Reshaping a nanobody against a DUF2383 protein

The binder covers a largely nonpolar, helical surface of a DUF2383 domain-containing protein from Halomonas ilicicola, along with part of the loop near the protein's N-terminus. The binder is a nanobody, numbered here sequentially along its chain. All structures are modeled, so every effect on binding is a prediction and not a measurement.

Target sequence: MDNPVKDKNYDMISSLYHLAQGSEMSKQYARDAEKEGDNDAVQLFNELQRNYSEFGDKIARLLKERL

Starting nanobody: QVQLVESGGGLVQAGGSLRLSCAVSGRTFSILLMGWFRQAPGKEREFVATIPSRGNIPLYADSVKGRFTISRDTAKNMVFLQMNSLKIEDTALYYCAVYEERRDSSSGSYYLEKYWGQGTQVTVSS

Predicted starting complex, target first:
Amino acid sequence: MDNPVKDKNYDMISSLYHLAQGSEMSKQYARDAEKEGDNDAVQLFNELQRNYSEFGDKIARLLKERL
Amino acid sequence: QVQLVESGGGLVQAGGSLRLSCAVSGRTFSILLMGWFRQAPGKEREFVATIPSRGNIPLYADSVKGRFTISRDTAKNMVFLQMNSLKIEDTALYYCAVYEERRDSSSGSYYLEKYWGQGTQVTVSS
């Protein structure tokens, strides 16, 4: 009974993909909030965008040694 | 089921520039990461640059950072490598690659399938 094994880089590549997507989406959500004049939401989504990018960069730094 | 076609290689003087292109076709909706690798004669294939298929967190090997730029055109399923300030050490066969997320139907586990192009030669002369 042979099951395929998870690729050694799947967790990091998948995480990078989702963090990058989250960063891009947060940029759009901040723009949407700005159009509505919701300054608290603008601040929140800008913070989210920065955090997604920060963790994305951390994953990327580890990943370059594993590719 | 995924096909990659590279283009843009050639002979160039040191200090010059080249732009590589890769057209990706077939089953593209589950691709997570796209990029470029290279292999010089007698050396192992090495990572050059990657970019997620969505968003913008590019990653570069230290040897090319600041000189090479990876980008993509999502609508056309293309990935590009702009290579500036080329050095003799950049001489290699350059491969386009993508990582596709797959799910094993029998176990339910996720895994990656990596696809490679045939490569395009870049030769940098003095």

At the outset, the binder's CDR1 lies against the target's Ile13, Ser14 and Tyr17. CDR2 stretches from the target's Leu16, Ala20 and Gln21 to Ala60, Leu63 and Lys64 on a second helical segment, while CDR3 gathers around the target's Tyr10. Each mutant is built on the template, the best design up to that point. Edits always refer to binder positions.

When you put L33I/T50F/Y99I into the binder, predicted affinity for the target holds. Ile33 meets the target's Ile13 as leucine does, and Phe50 rests against the target's Leu67, which threonine only grazes. However, the smaller Ile99 nearly loses the target's Ile13, and binder Leu32 lets go of the target's Ser14. Gains and losses may cancel, and the template stays.

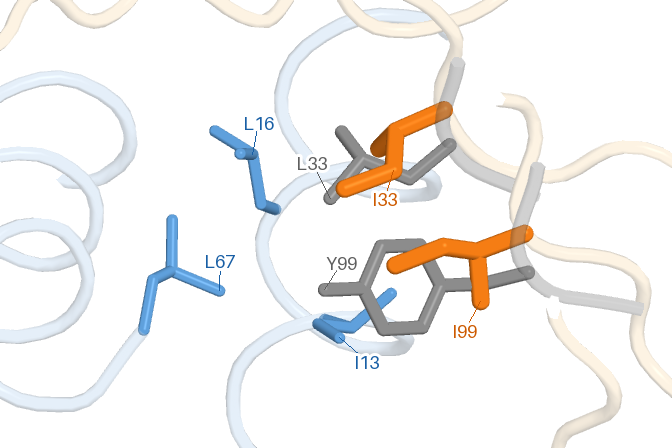
L33I and Y99I near the target's Ile13, Leu16 and Leu67, with old side chains gray, new ones orange and target residues blue. Here and below, any dashes link polar atoms that lie close in one sampled model; only those that persist from model to model count as bonds in the text.

L59I/Y110M/Y115W is expected to improve binding greatly. In CDR2, Ile59 covers the target's Ala60, Leu63 and Lys64, just as leucine does. In CDR3, Met110 takes over tyrosine's place against the target's Tyr10, and neither residue at 115 has a steady partner. The contacts do not explain the gain, and no single edit can be credited. All three enter the template.

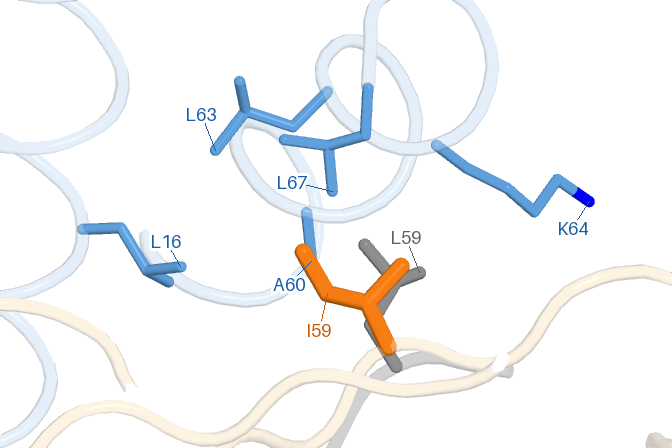
L59I beside the target's Ala60, Leu63, Lys64 and Leu67.

Against the target, the T50Q/R54T/E101L form is predicted to perform far worse than the template. It has no reliable bound arrangement, so only the old contacts offer clues. Binder Glu101 hydrogen-bonds to the target's Tyr10, which a leucine side chain cannot do. Threonine also lacks the reach of Arg54, which lies along the target's Tyr17 and Gln21, and Gln50 brings a larger polar group near the target's Leu67.

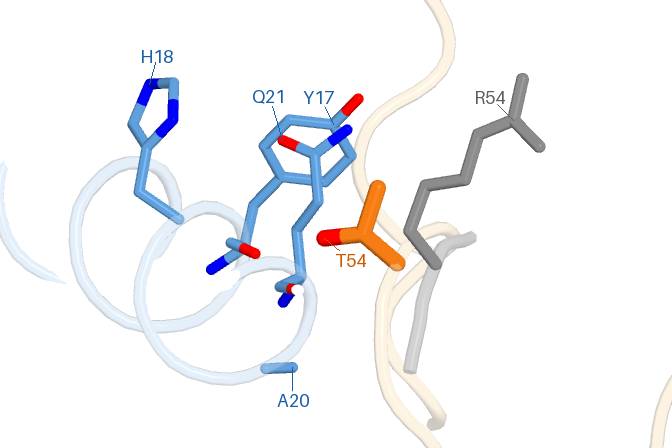
R54T, laid onto the template's pose, near the target's Tyr17, Ala20 and Gln21.

In terms of binding the target, R54Y/G55T/I57F presumably makes the binder inferior to the template. Tyr54 keeps the target's Tyr17 but gives up Gln21. Thr55 meets the target's Ala20 and Gln21, where glycine only brushes Ala20 and Glu24, and Phe57 adds the target's Asp57 to isoleucine's contacts. The extra bulk may fit poorly over a surface formed by the target's small Ala20 and Gly56.

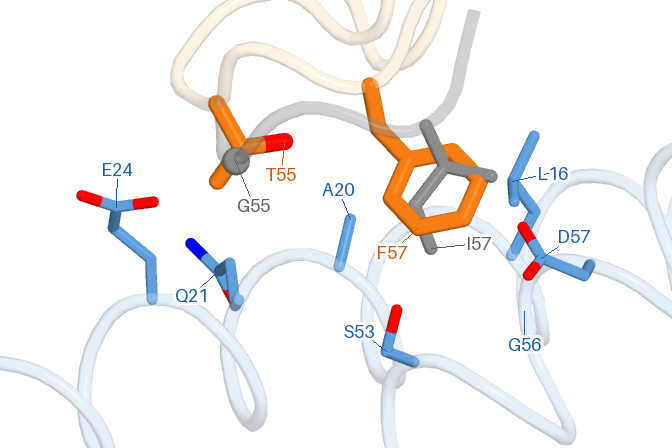
I57F and G55T around the target's Leu16, Ala20, Gln21, Gly56 and Asp57.

When you put F29S/S30G/R54V into the binder, predicted affinity rises. Val54 retains arginine's contacts with the target's Tyr17 and Gln21 and adds Ala20, suggesting that a compact nonpolar group suits this spot. Positions 29 and 30 make no steady target contact before or after, but they could alter the shape of CDR1, so the credit remains shared. All three edits are carried forward. In this new template, binder Ile59 also reaches the target's Leu67, and Trp115 rests on the target's Pro4.

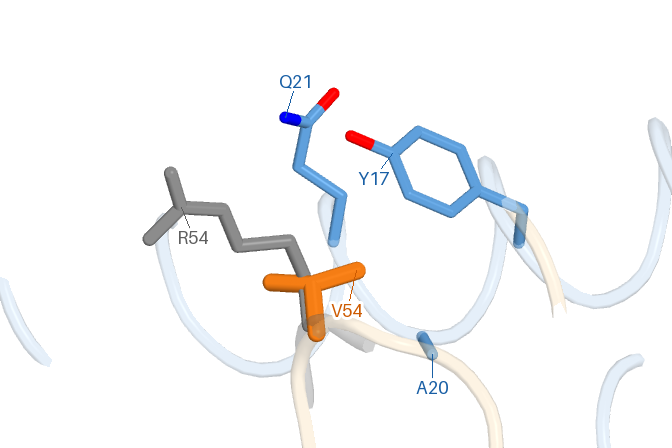
R54V next to the target's Tyr17, Ala20 and Gln21.

G55R/I57W/L112R is expected to weaken binding sharply, and the complex cannot be placed with confidence. In the template, Ile57 fits against the target's Leu16, Ala20 and Gly56, while Leu112 lies among the target's Asp7, Tyr10 and Ile13. Arg55 and Trp57 may overcrowd the first site, and Arg112 would bring a charge to the partly nonpolar second one.

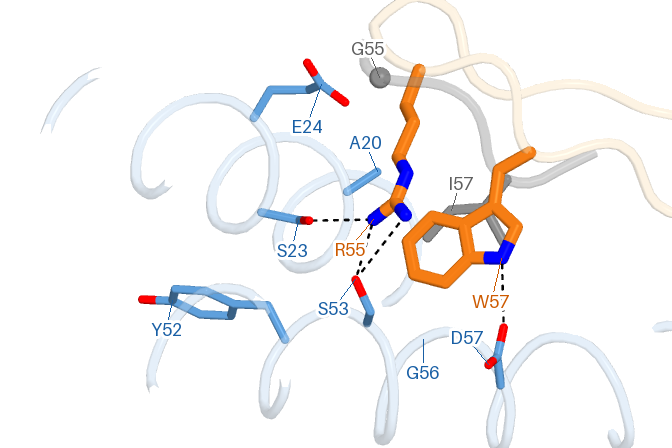
I57W and G55R near the target's Ala20, Glu24, Gly56 and Asp57.

Against the target, the L32I/I59Y/Y111I form performs far worse than the template in the models. Tyr59 hydrogen-bonds to the target's Asp57 and keeps Ala60, but abandons Leu63, Lys64 and Leu67. Ile32 loses the target's Ser14, and position 111 shifts from the target's Lys6 to Pro4. Although framework Phe37 picks up the target's Leu67, the new contacts apparently do not repay the lost packing.

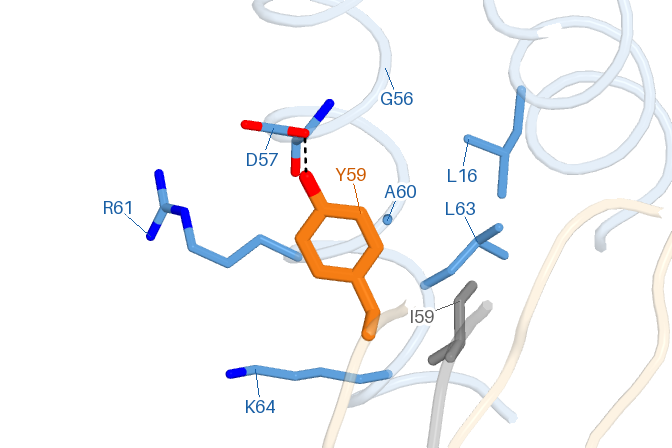
I59Y among the target's Asp57, Ala60, Leu63 and Lys64.

For binding the target, L32I/G55E/Y99D presumably leaves the binder far inferior to the template. No dependable complex emerges. The template's Tyr99 touches the target's Asp7 and Ile13, so aspartate would remove a broad ring and set like charges close together. Glu55 could similarly repel the target's Glu24, and Ile32 changes a side chain that spans the target's Ile13, Ser14 and Tyr17.

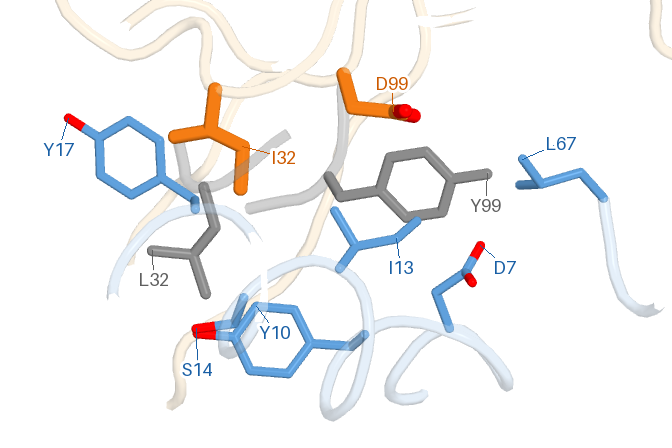
L32I and Y99D near the target's Asp7, Ile13, Ser14 and Tyr17.

When you put L33T/L112I/K114A into the binder, computed affinity falls steeply. The template has backbone-to-backbone hydrogen bonds from Leu112 to the target's Asp7 and from Lys114 to the target's Val5, and both disappear. Since these bonds do not involve side chains, the edits probably shift the loop itself. Thr33 also barely reaches the target's Ile13, and binder Leu32 loses the target's Ser14.

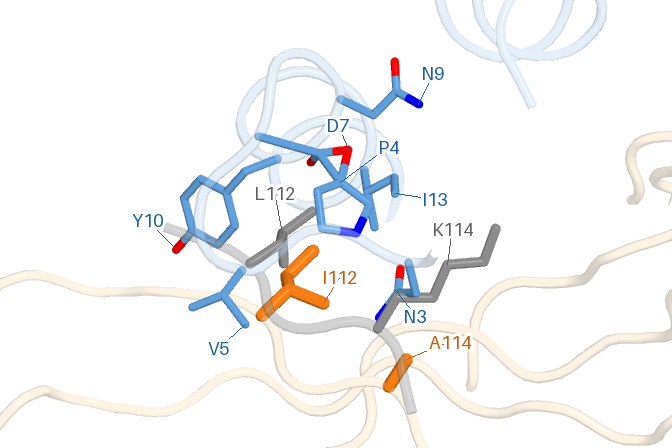
L112I and K114A along the target's Asn3, Val5, Asp7, Tyr10 and Ile13.

S53G/I57L/I59H is expected to weaken binding greatly. Binder position 53 only skims the target's Tyr17 either way. Leu57 keeps the target's Ala20 but exchanges Leu16 and Gly56 for the target's Ser53. His59, like tyrosine earlier, hydrogen-bonds to the target's Asp57 and leaves Leu63, Lys64 and Leu67. Other binder residues take up some of that surface, but CDR2 seems to have lost its nonpolar fit.

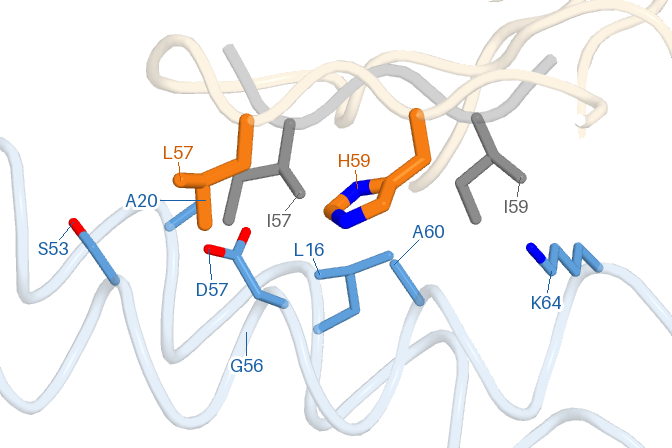
I57L and I59H near the target's Leu16, Ala20, Ser53, Asp57 and Ala60.

Against the target, the L32F/G55A/L112F form is predicted to fare far worse than the template. Its bound position is uncertain. The two replaced leucines both touch the target's Ile13, with Leu32 extending to the target's Tyr17 and Leu112 to its Tyr10. Rigid rings may not fit these spaces, and even alanine could restrict a backbone turn that Gly55 allows.

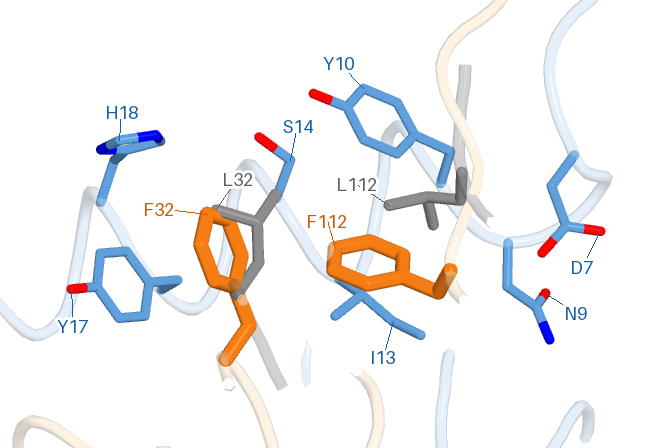
L112F and L32F around the target's Tyr10, Ile13, Ser14 and Tyr17.

In terms of binding the target, S53V/I59V/M110I presumably makes the binder much inferior to the template. Val53 gains firmer contact with the target's Tyr17, and Ile110 keeps the target's Tyr10. Val59, one carbon smaller than isoleucine, retains the target's Ala60 and Lys64 but misses Leu63 and Leu67. That lost reach is a plausible cost, as is binder Leu32 slipping off the target's Ser14.

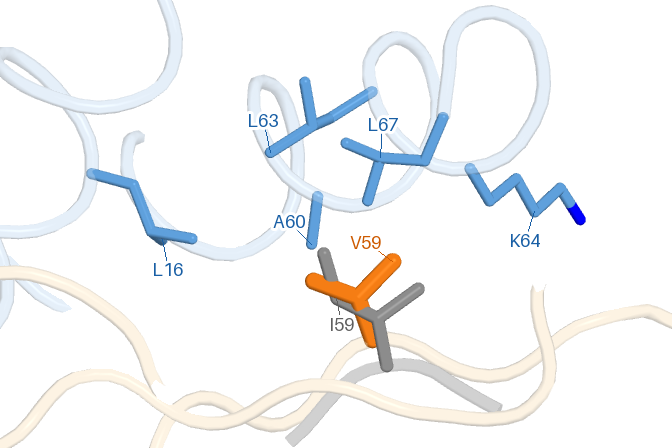
I59V facing the target's Ala60, Leu63, Lys64 and Leu67.

When you put I59L/M110Y/L112A into the binder, modeled affinity holds. Leu59 loses the target's Leu63 and Leu67, though binder Tyr99 picks up the latter, and Tyr110 stays against the target's Tyr10. Ala112 gives up the target's Ile13 yet preserves the backbone hydrogen bond to Asp7. That bond may matter more than side-chain size at 112. The template is unchanged.

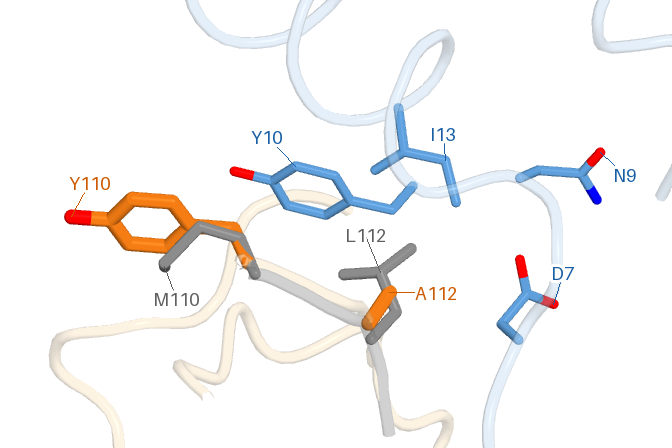
L112A and M110Y near the target's Asp7, Tyr10 and Ile13.

I59L/M110Y/W115Y is expected to weaken binding by a large margin. It restores the starting residues at all three positions. Leu59 misses the target's Leu67, Tyr110 keeps the target's Tyr10, and Tyr115 loses tryptophan's contact with the target's Pro4. The previous mutant tolerates the same edits at 59 and 110, which points toward Trp115 as important, although the two mutants also differ at 112.

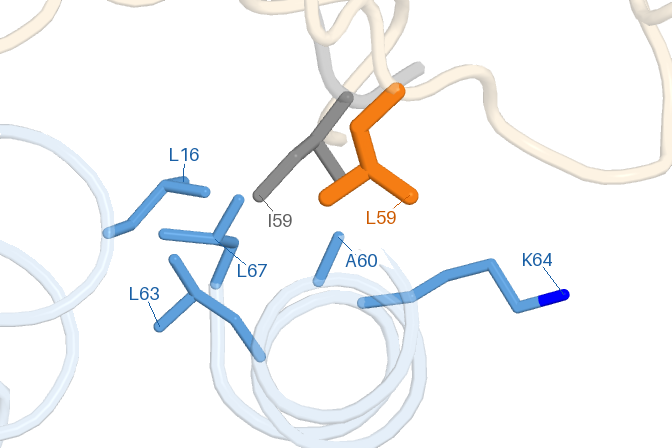
I59L beside the target's Ala60, Leu63, Lys64 and Leu67.

Against the target, the I59L/M110K/W115Y form is predicted to perform far worse than the template. Lys110 lies against the target's Tyr10 as methionine does, probably through its carbon chain. The target's Leu67 is again beyond Leu59, and its Pro4 is again lost at 115. Tyrosine and lysine at 110 thus both fall well short in this setting, which casts suspicion on the shared edits.

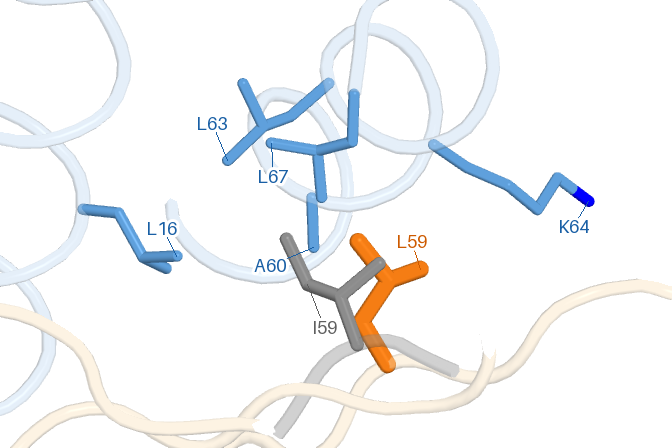
I59L near the target's Leu16, Ala60, Leu63 and Leu67.

As a binder of the target, the L32R/L33V/G55Y mutant is presumably far inferior to the template. Tyr55 spreads over the target's Tyr17, Ala20, Gln21 and Glu24 and hydrogen-bonds to Gln21, while binder Lys114 gains a salt bridge to the target's Asp7. Yet Arg32 keeps only the target's Tyr17, Val33 scarcely reaches its Ile13, and binder Pro52 and Ile57 both leave its Leu16. Gains at the rim seem unable to replace central nonpolar packing.

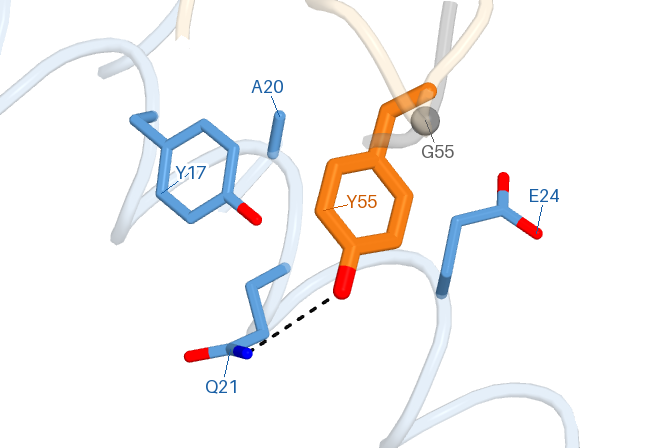
G55Y over the target's Tyr17, Ala20, Gln21 and Glu24.

When you put L33F/Y99M/Y111F into the binder, predicted affinity falls. Phe33 extends beyond the target's Ile13 to Leu16 and Leu63, a reasonable chemical match. However, Met99 loses tyrosine's contact with the target's Asp7 and only grazes Ile13 and Leu67, while Phe111 leaves the target's Lys6. The weaker CDR3 contacts may outweigh the gain in CDR1.

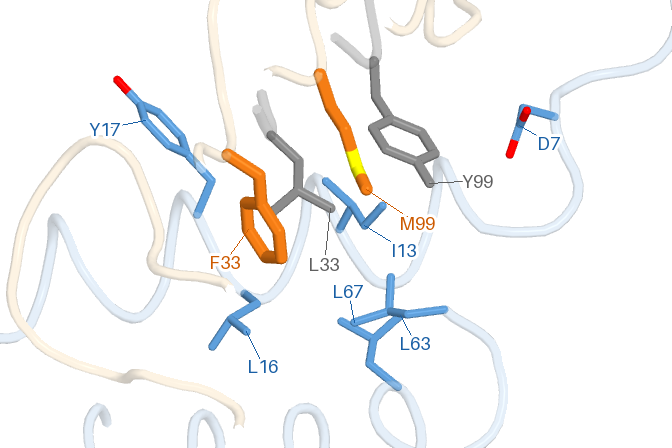
L33F and Y99M among the target's Asp7, Ile13, Leu16, Leu63 and Leu67.

The best design overall is the standing template, F29S/S30G/R54V/L59I/Y110M/Y115W. It is predicted to bind far better than the starting nanobody, and its interface is modeled with confidence.

Final nanobody: QVQLVESGGGLVQAGGSLRLSCAVSGRTSGILLMGWFRQAPGKEREFVATIPSVGNIPIYADSVKGRFTISRDTAKNMVFLQMNSLKIEDTALYYCAVYEERRDSSSGSMYLEKWWGQGTQVTVSS

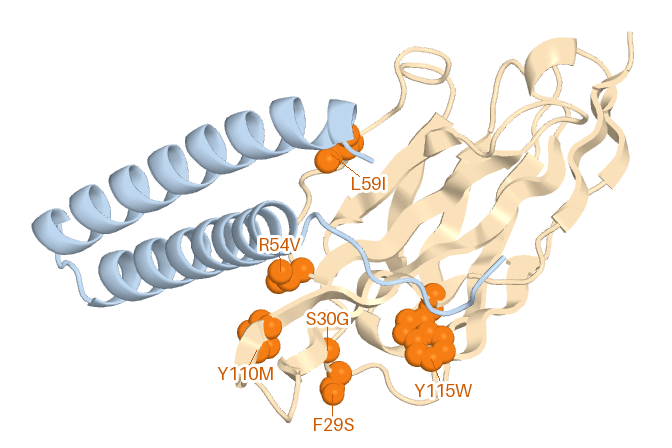
The whole final complex, with the target pale blue, the binder pale orange and side chains that differ from the start as orange spheres.

Because every mutant combines edits, preferences at single positions remain inferences. Over the target's helices, the predictions favor moderate-sized nonpolar side chains: binder Leu32 and Leu33 at the target's Ile13, Val54 at its Tyr17 and Ala20, Pro52 and Ile57 at its Leu16, and Ile59 reaching its Leu63 and Leu67. Binder Asp62 adds a salt bridge to the target's Lys64.

In CDR3, they favor keeping Tyr99 against the target's Ile13, Glu101 hydrogen-bonded to its Tyr10, Met110 beside that same ring, and Trp115 on its Pro4. Leucine, or possibly alanine, suits position 112, and the backbone bonds from 112 and 114 to the target's Asp7 and Val5 appear worth preserving. The predictions argue against replacing Gly55, putting large rings at 57 or polar ones at 59, introducing charge at 32, 99 or 112, and trading central nonpolar packing for hydrogen bonds at the edge.